# Fitting a minibinder to RbcX, side chain by side chain

How do you cover a surface where greasy leucines and isoleucines lie among tyrosines and charged glutamates? Burying the first kind is usually favorable, but polar groups need new partners when they lose their water. That is the problem posed by this mostly helical site on RbcX, a cyanobacterial RuBisCO chaperone.

Target sequence: MDLRQIAKDTTKTLISYLTYQAVRTVLAQLSETDPPRAFWLQRFSGKEKIQDGEAYLQALFQEQQDLAFRILTVREHIAEEIADYLPEMLRSTIQQANMEQRRQQLERMTQVSLEPTVSHPEQSGESESLDTESEGG

Starting binder, 68 residues: MRVFKRLMREFNRALARASDSELDELFRRAKREVRRSVRGEPNPPFTAEVIEVVMDAAIAEERARRAR

Structure prediction before any mutation:
């Protein structure tokens, strides 16, 4: 049995669940501190398939960056909370997925949200090698 | 989260003690207990499916460890 393949399949399921739990946590917080934003997030979550947690976060980042980062932070915390109960390969794959989400969104924040062809891409901070950007996120 | 942590703690402890021939039976019994425990919660924080998938990954890792 291929442990890496099992870890990849399990990671997708667990990440989507952790995202769902993070959303519920943030909703509970917002219901106390900012009910209009709680209502917005509930409506957004009804439209987006939270069953695909990575796609849900990508869509949320497009509309509400601060909520998306907040949810990602809570997801990271939940993952750390359950880490000791997870098999080692799964723990490490989830940590990598969390870091990759944060890296991608921080990289998007350092760029103007314009059509890629408006400026020549080699000068506008998007390059063929994304890892050639030396600035931290 | 209490249900997930309790079920995984008990499962991991049983997994460490199980013989190779007991692993399939352990998983089947664990799946039944997960479904009972989650159904008994009014608003479960984890679905039974999620817990079962994590348990399957744990068994796969343990089998790989024993094969070395």
């Amino acid at each position: 049995m291929d442990l890496r393949q099992i870890a990849k399949d399990t990671t997708k399921t667990l990440i989507s669940y952790l995202t769902y739990q993070a959303v519920r946590t943030v909703l509970a917080q917002l219901s106390e501190t900012d009910p209009p934003r709680a209502f917005w997030l509930q409506r957004f979550s009804g439209k987006e398939k939270i069953q695909d947690g990575e796609a849900y976060l990508q869509a949320l980042f497009q509309e509400q960056q601060d909520l998306a980062f907040r949810i990602l932070t809570v997801r990271e915390h939940i993952a750390e909370e359950i880490a000791d109960y997870l098999p080692e390969m799964l723990r490490s794959t989830i940590q990598q997925a969390n870091m990759e989400q944060r890296r991608q969104q921080l990289e998007r924040m350092t760029q103007v949200s314009l059509e890629p062809t408006v400026s020549h891409p080699e000068q506008s901070g998007e390059s063929e090698s994304l890892d050639t950007e030396s600035e931290g996120g | 989260m209490r249900v997930f942590k309790r079920l995984m703690r008990e499962f991991n402890r049983a997994l460490a003690r199980a013989s190779d021939s007991e692993l399939d039976e352990l998983f089947r019994r664990a799946k039944r207990e997960v479904r009972r425990s989650v159904r008994g919660e009014p608003n479960p924080p984890f679905t039974a499916e999620v817990i079962e998938v994590v348990m399957d990954a744990a068994i796969a890792e343990e089998r790989a460890r024993r094969a070395r």

All structures and binding effects here come from building and evaluating computer models, not from measurement. Each round makes two replacements in the parent, the best design so far. Residues belong to the binder unless marked as the target's.

## Round 1: F to W at position 4, V to E at position 50

If these replacements are introduced, the predicted verdict is severe impairment. In the parent, F4 in helix 1 touches target I82, and V50 in helix 3 touches target Y17. The variant cannot be placed reliably, perhaps because of added bulk or a buried charge.

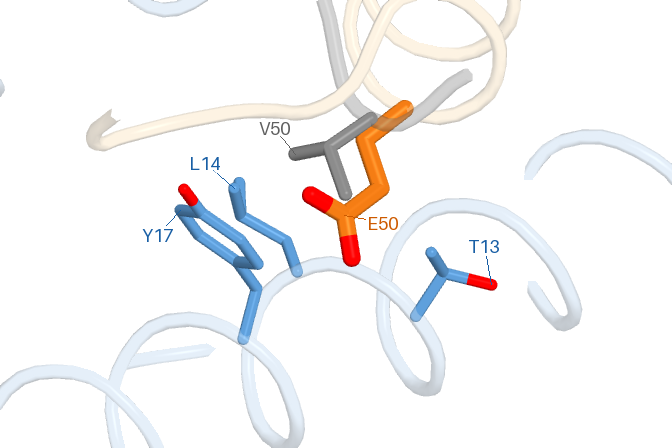
V to E at position 50 near target L14 and Y17, with the old side chain gray, the new orange and target residues blue. These views use one predicted model apiece and draw its polar contacts as dashes; only those that persist from model to model count as bonds in the text.

## Round 2: V to F at position 54, A to W at position 64

When both enter helix 3, the modelled complex is about as tight as before. F54 adds target L14 and W64 settles against target L3, but A57 leaves target T10. Gains and losses may cancel, and the parent stays.

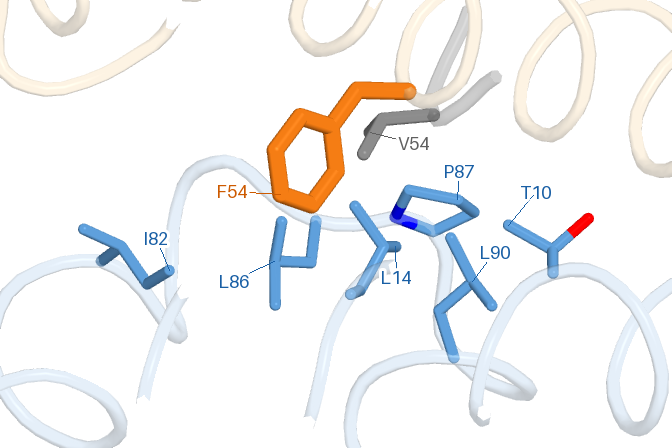
V to F at position 54 among target L14, L86 and L90.

## Round 3: A to G at position 30, P to E at position 45

This pair seems to diminish predicted affinity greatly, leaving no dependable pose. The parent's P45 backbone hydrogen-bonds to target Y17 and Q21, while A30 has no lasting target contact. Both replacements could loosen the backbone.

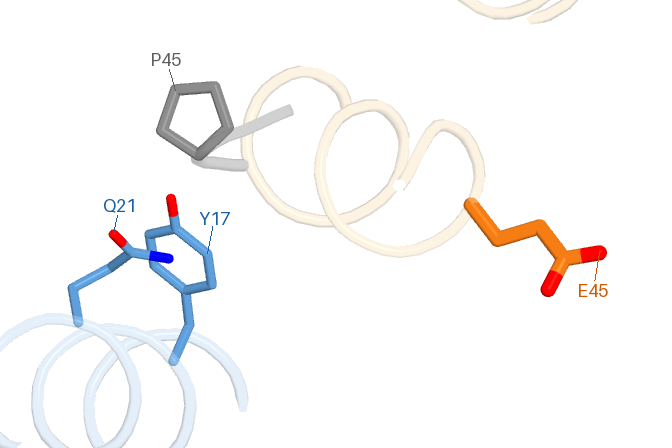
P to E at position 45, overlaid on the parent's pose, near target Y17 and Q21.

## Round 4: L to I at position 23, F to G at position 27

With these helix 2 replacements, the modelled association seems to improve, and both are carried forward. Neither position steadily touches RbcX. Elsewhere, R9 loses its hydrogen bond to target Y85, and E61 nears the like-charged target E88. The contacts do not explain the gain.

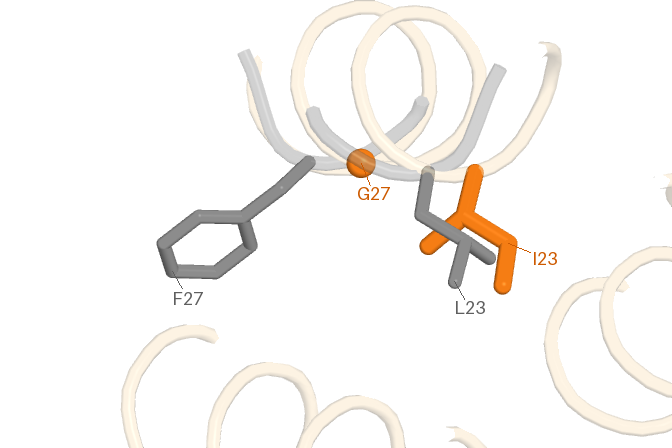
L to I at position 23 and F to G at position 27, with no target residue close enough to draw.

## Round 5: F to W at position 46, V to A at position 50

The computed verdict is improvement, making this the new parent. F46 lies against target L14, Y17, L18 and I82, whereas W46 spans target S16, Y17, Y20, I50 and Q51. A50 still meets target Y17, and M1 gains target Y17, Q21 and I78.

The broader ring and smaller neighbor may fit well together, outweighing the loss of P45's hydrogen bonds and M8's contact with target Y85.

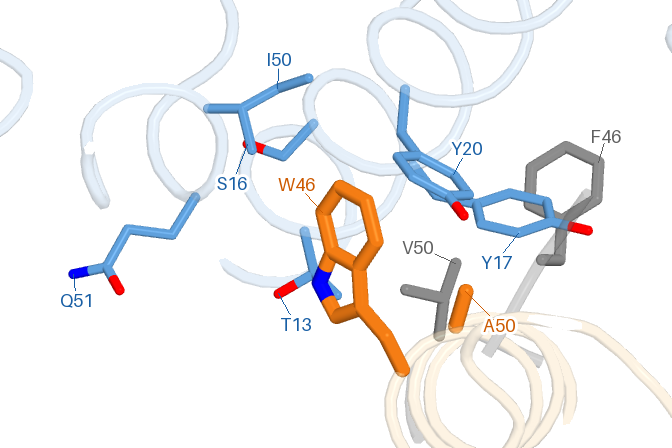
F to W at position 46 and V to A at position 50 near target Y17, Y20 and Q51, with the old binder overlaid on the new pose.

## Round 6: M to I at position 1, K to N at position 5

When these are introduced, the predicted complex is far weaker. At the chain's tip, I1 keeps target I78 and I82 but loses target Y17 and Q21. Neutral N5 gives up the salt bridge to target E81. Reach and charge may both matter.

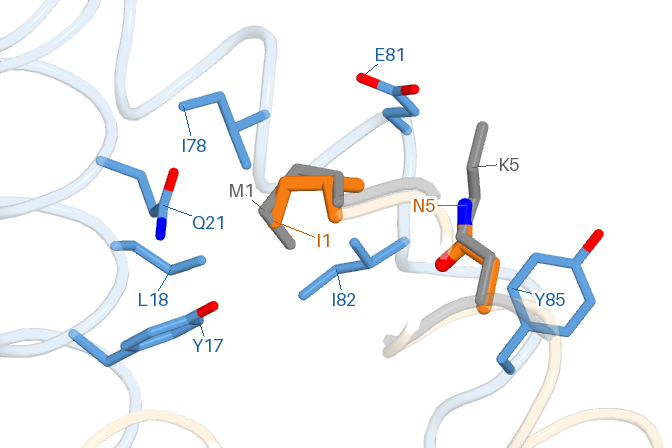
M to I at position 1 and K to N at position 5 near target Y17, I78 and E81.

## Round 7: E to K at position 61, R to Q at position 63

These helix 3 replacements seem to cut computed affinity sharply. E61 accepts hydrogen bonds from the backbone of target E88 and M89. Lysine cannot, and rests against target L3 instead. Position 63 has no steady partner either way.

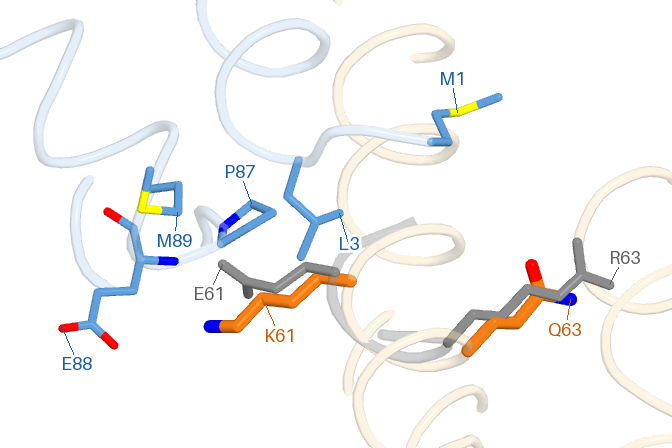
E to K at position 61 and R to Q at position 63, with target L3, E88 and M89.

## Round 8: S to A at position 37, W to F at position 46

With this pair, the predicted association seems to deteriorate. Position 37, in helix 2, stays off the interface. Of tryptophan's partners, F46 retains only target Y17, which suggests that the larger ring earns its place.

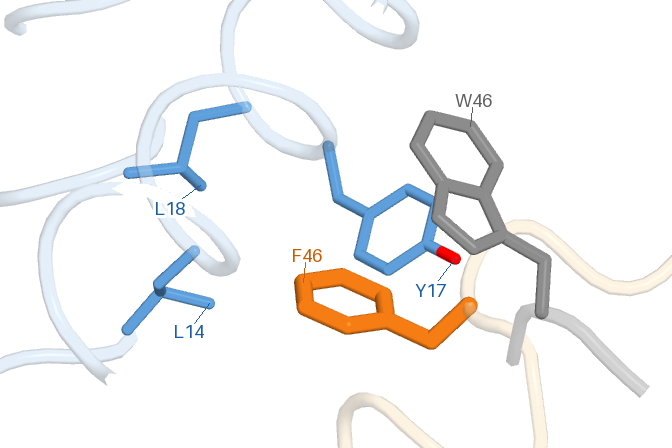
W to F at position 46 near target L14, Y17 and L18, with the old binder overlaid on the new pose.

## Round 9: K to R at position 5, M to Y at position 8

If both enter helix 1, the expected result is heavily impaired binding. R5 preserves the salt bridge but loses target I82. Y8 presses against target Y85, which M8 only grazes. The salt bridge alone is apparently not enough.

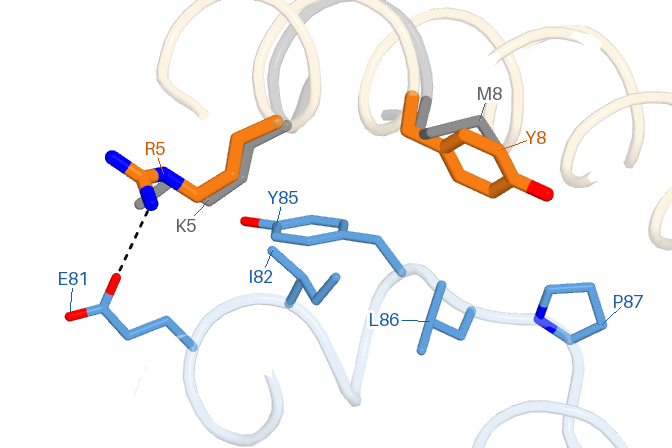
K to R at position 5 and M to Y at position 8 near target E81, I82 and Y85.

## Round 10: M to N at position 1, A to L at position 50

The modelled complex is much weaker, with no trustworthy placement. Polar asparagine may substitute poorly for methionine against target I78 and I82, and leucine may crowd target Y17.

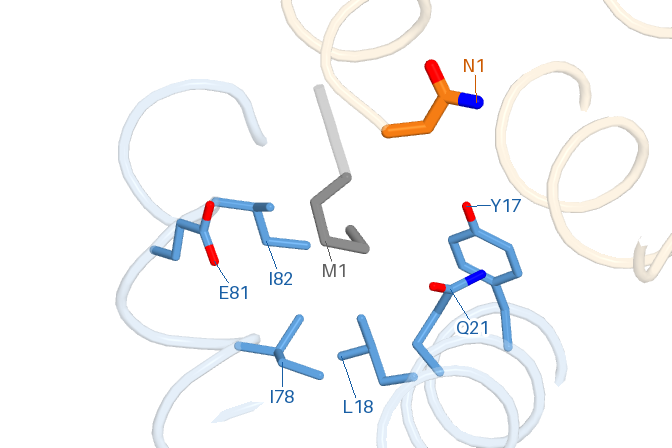
M to N at position 1, overlaid on the parent's pose, near target Y17, I78 and I82.

## Round 11: F to Y at position 4, K to T at position 5

These replacements seem to lower predicted affinity steeply. Y4 trades target L14 and L86 for target Y17, perhaps because its hydroxyl suits the leucines poorly. T5 loses the salt bridge and only brushes target I82.

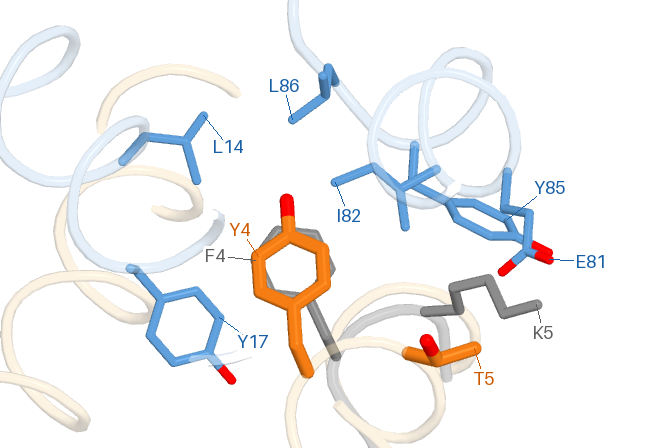
F to Y at position 4 and K to T at position 5 near target L14, Y17 and E81.

## Round 12: N to L at position 43, E to R at position 61

With these, the computed association seems to deteriorate badly, and no clear pose emerges. Loop residue N43 only skims target Y20 in the parent, so losing E61's hydrogen bonds is the likelier cause.

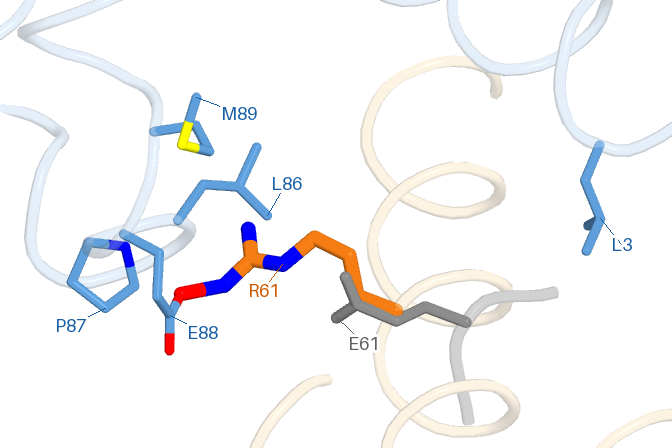
E to R at position 61 near target P87, E88 and M89.

## Round 13: T to L at position 47, E to W at position 61

The predicted verdict is major impairment, with the pose unresolved. Leucine may disturb the fit that T47, in helix 3, has against target Y17, and tryptophan cannot mimic glutamate's carboxylate.

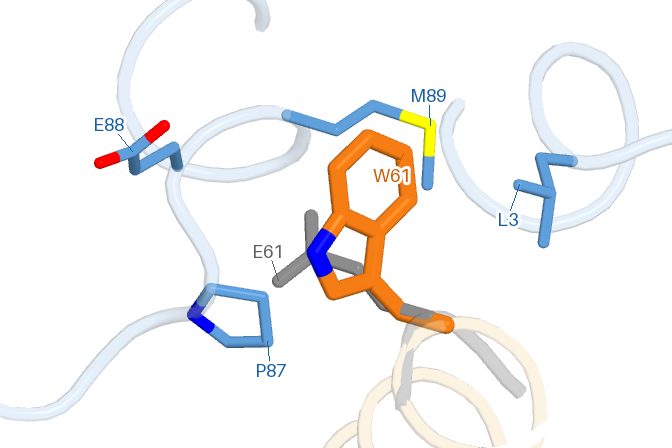
E to W at position 61 near target L3, E88 and M89.

## Round 14: R to M at position 9, E to H at position 61

When both are introduced, the computed complex is far weaker and its geometry uncertain. The parent's R9, in helix 1, leans on target Y85. Every pair that removes E61 fares badly, which implicates the glutamate without isolating it.

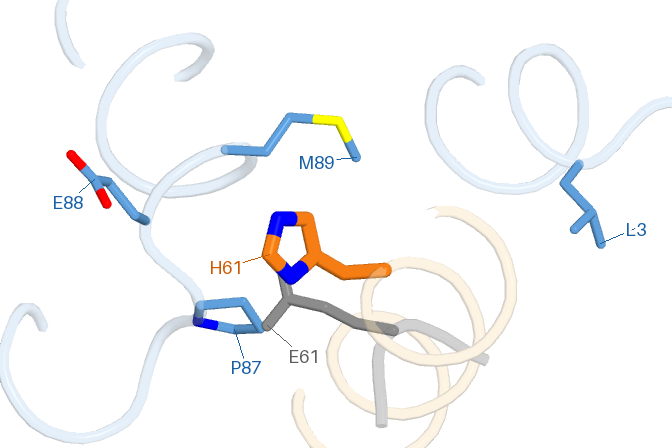
E to H at position 61 near target P87, E88 and M89.

## Round 15: E to R at position 49, R to Q at position 68

This pair seems to enhance predicted affinity, and both join the parent. In helix 3, E49 rests on target T13, which R49 scarcely reaches. Terminal position 68 has no stable target contact before or after. These contacts leave the gain unexplained.

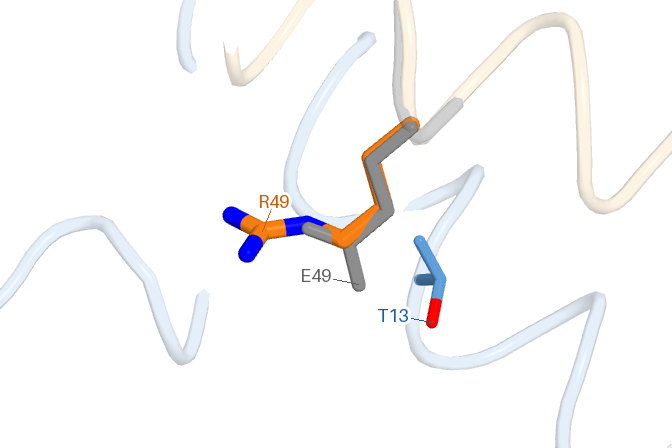
E to R at position 49 beside target T13.

## Round 16: A to F at position 57, A to M at position 60

With these in helix 3, the modelled association seems to worsen greatly. F57 keeps target L90 but loses target T10, and M60 lacks alanine's faint contact with target L3 and I6. The binder shifts, possibly to accommodate the bulk, and T47 loses its hydrogen bond to target Y17.

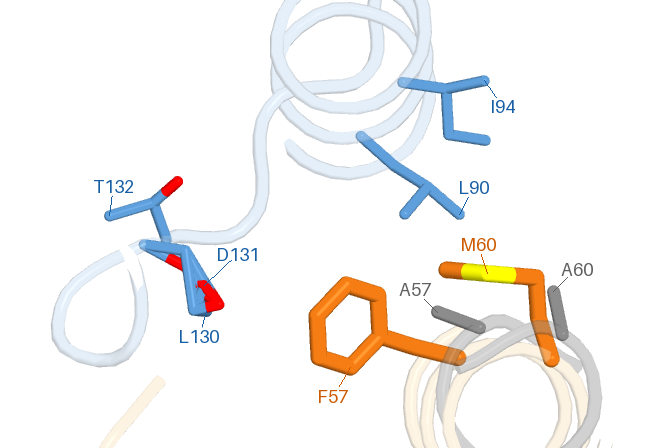
A to F at position 57 and A to M at position 60 near target L90 and I94, with the old binder overlaid on the new pose.

## Round 17: A to H at position 50, V to W at position 54

If both are introduced, binding is predicted to suffer severely, and no reliable pose remains. A50 faces target Y17, while V54 nestles among target L14, L86, P87 and L90. Two new rings may overfill this face.

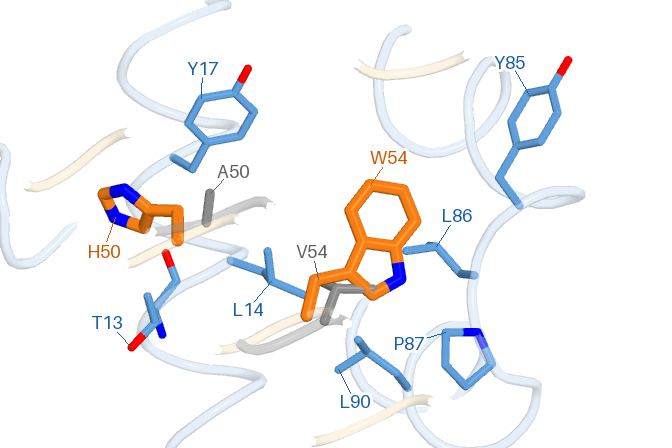
A to H at position 50 and V to W at position 54 near target Y17, L86 and L90.

## Round 18: F to R at position 4, K to R at position 5

When both arginines are introduced, the predicted complex is weaker. R4 abandons target L14, I82 and L86, plausibly because a charge suits that greasy patch poorly. R5 hydrogen-bonds to target Y85 but lacks the salt bridge to target E81.

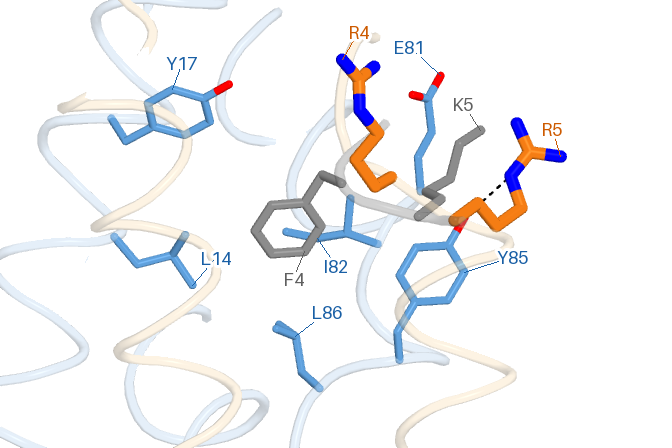
F to R at position 4 and K to R at position 5 near target L14, E81 and Y85.

## The resulting design

The best design carries the replacements from rounds 4, 5 and 15. Its predicted binding is far better than the start's, and its interface is modelled with confidence.

Final sequence: MRVFKRLMREFNRALARASDSEIDELGRRAKREVRRSVRGEPNPPWTARAIEVVMDAAIAEERARRAQ

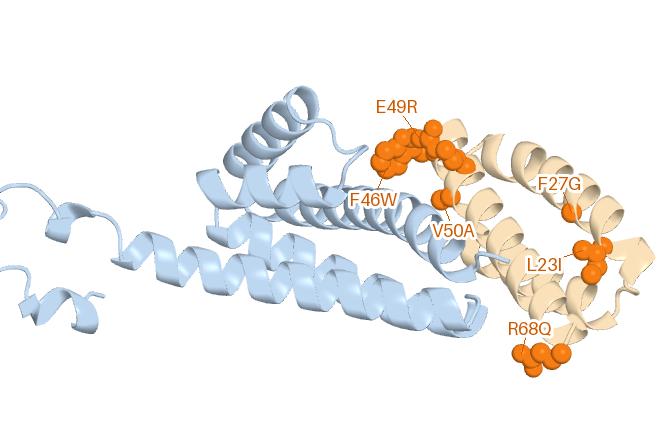
The final complex, with the target pale blue, the binder pale orange and side chains that differ from the start as orange spheres.

## What RbcX wants from a binder

Because replacements come in pairs, single-position preferences are inferences. Near the N terminus, the predictions favor flexible M1 reaching target Y17 and I78, nonpolar F4 against target L14, I82 and L86, and K5 pairing with target E81 while touching target I82.

Along helix 3, they favor broad, aromatic W46 over target Y17 and Y20, together with small A50. Hydrophobic V54 and compact A57 lie against target L90, and E61 accepts hydrogen bonds from the backbone of target E88 and M89.

The predictions argue against adding polarity at position 4, replacing M1, K5 or E61, and adding bulk at positions 50, 57 and 60. Position 54 appears to tolerate phenylalanine, with no sign of benefit.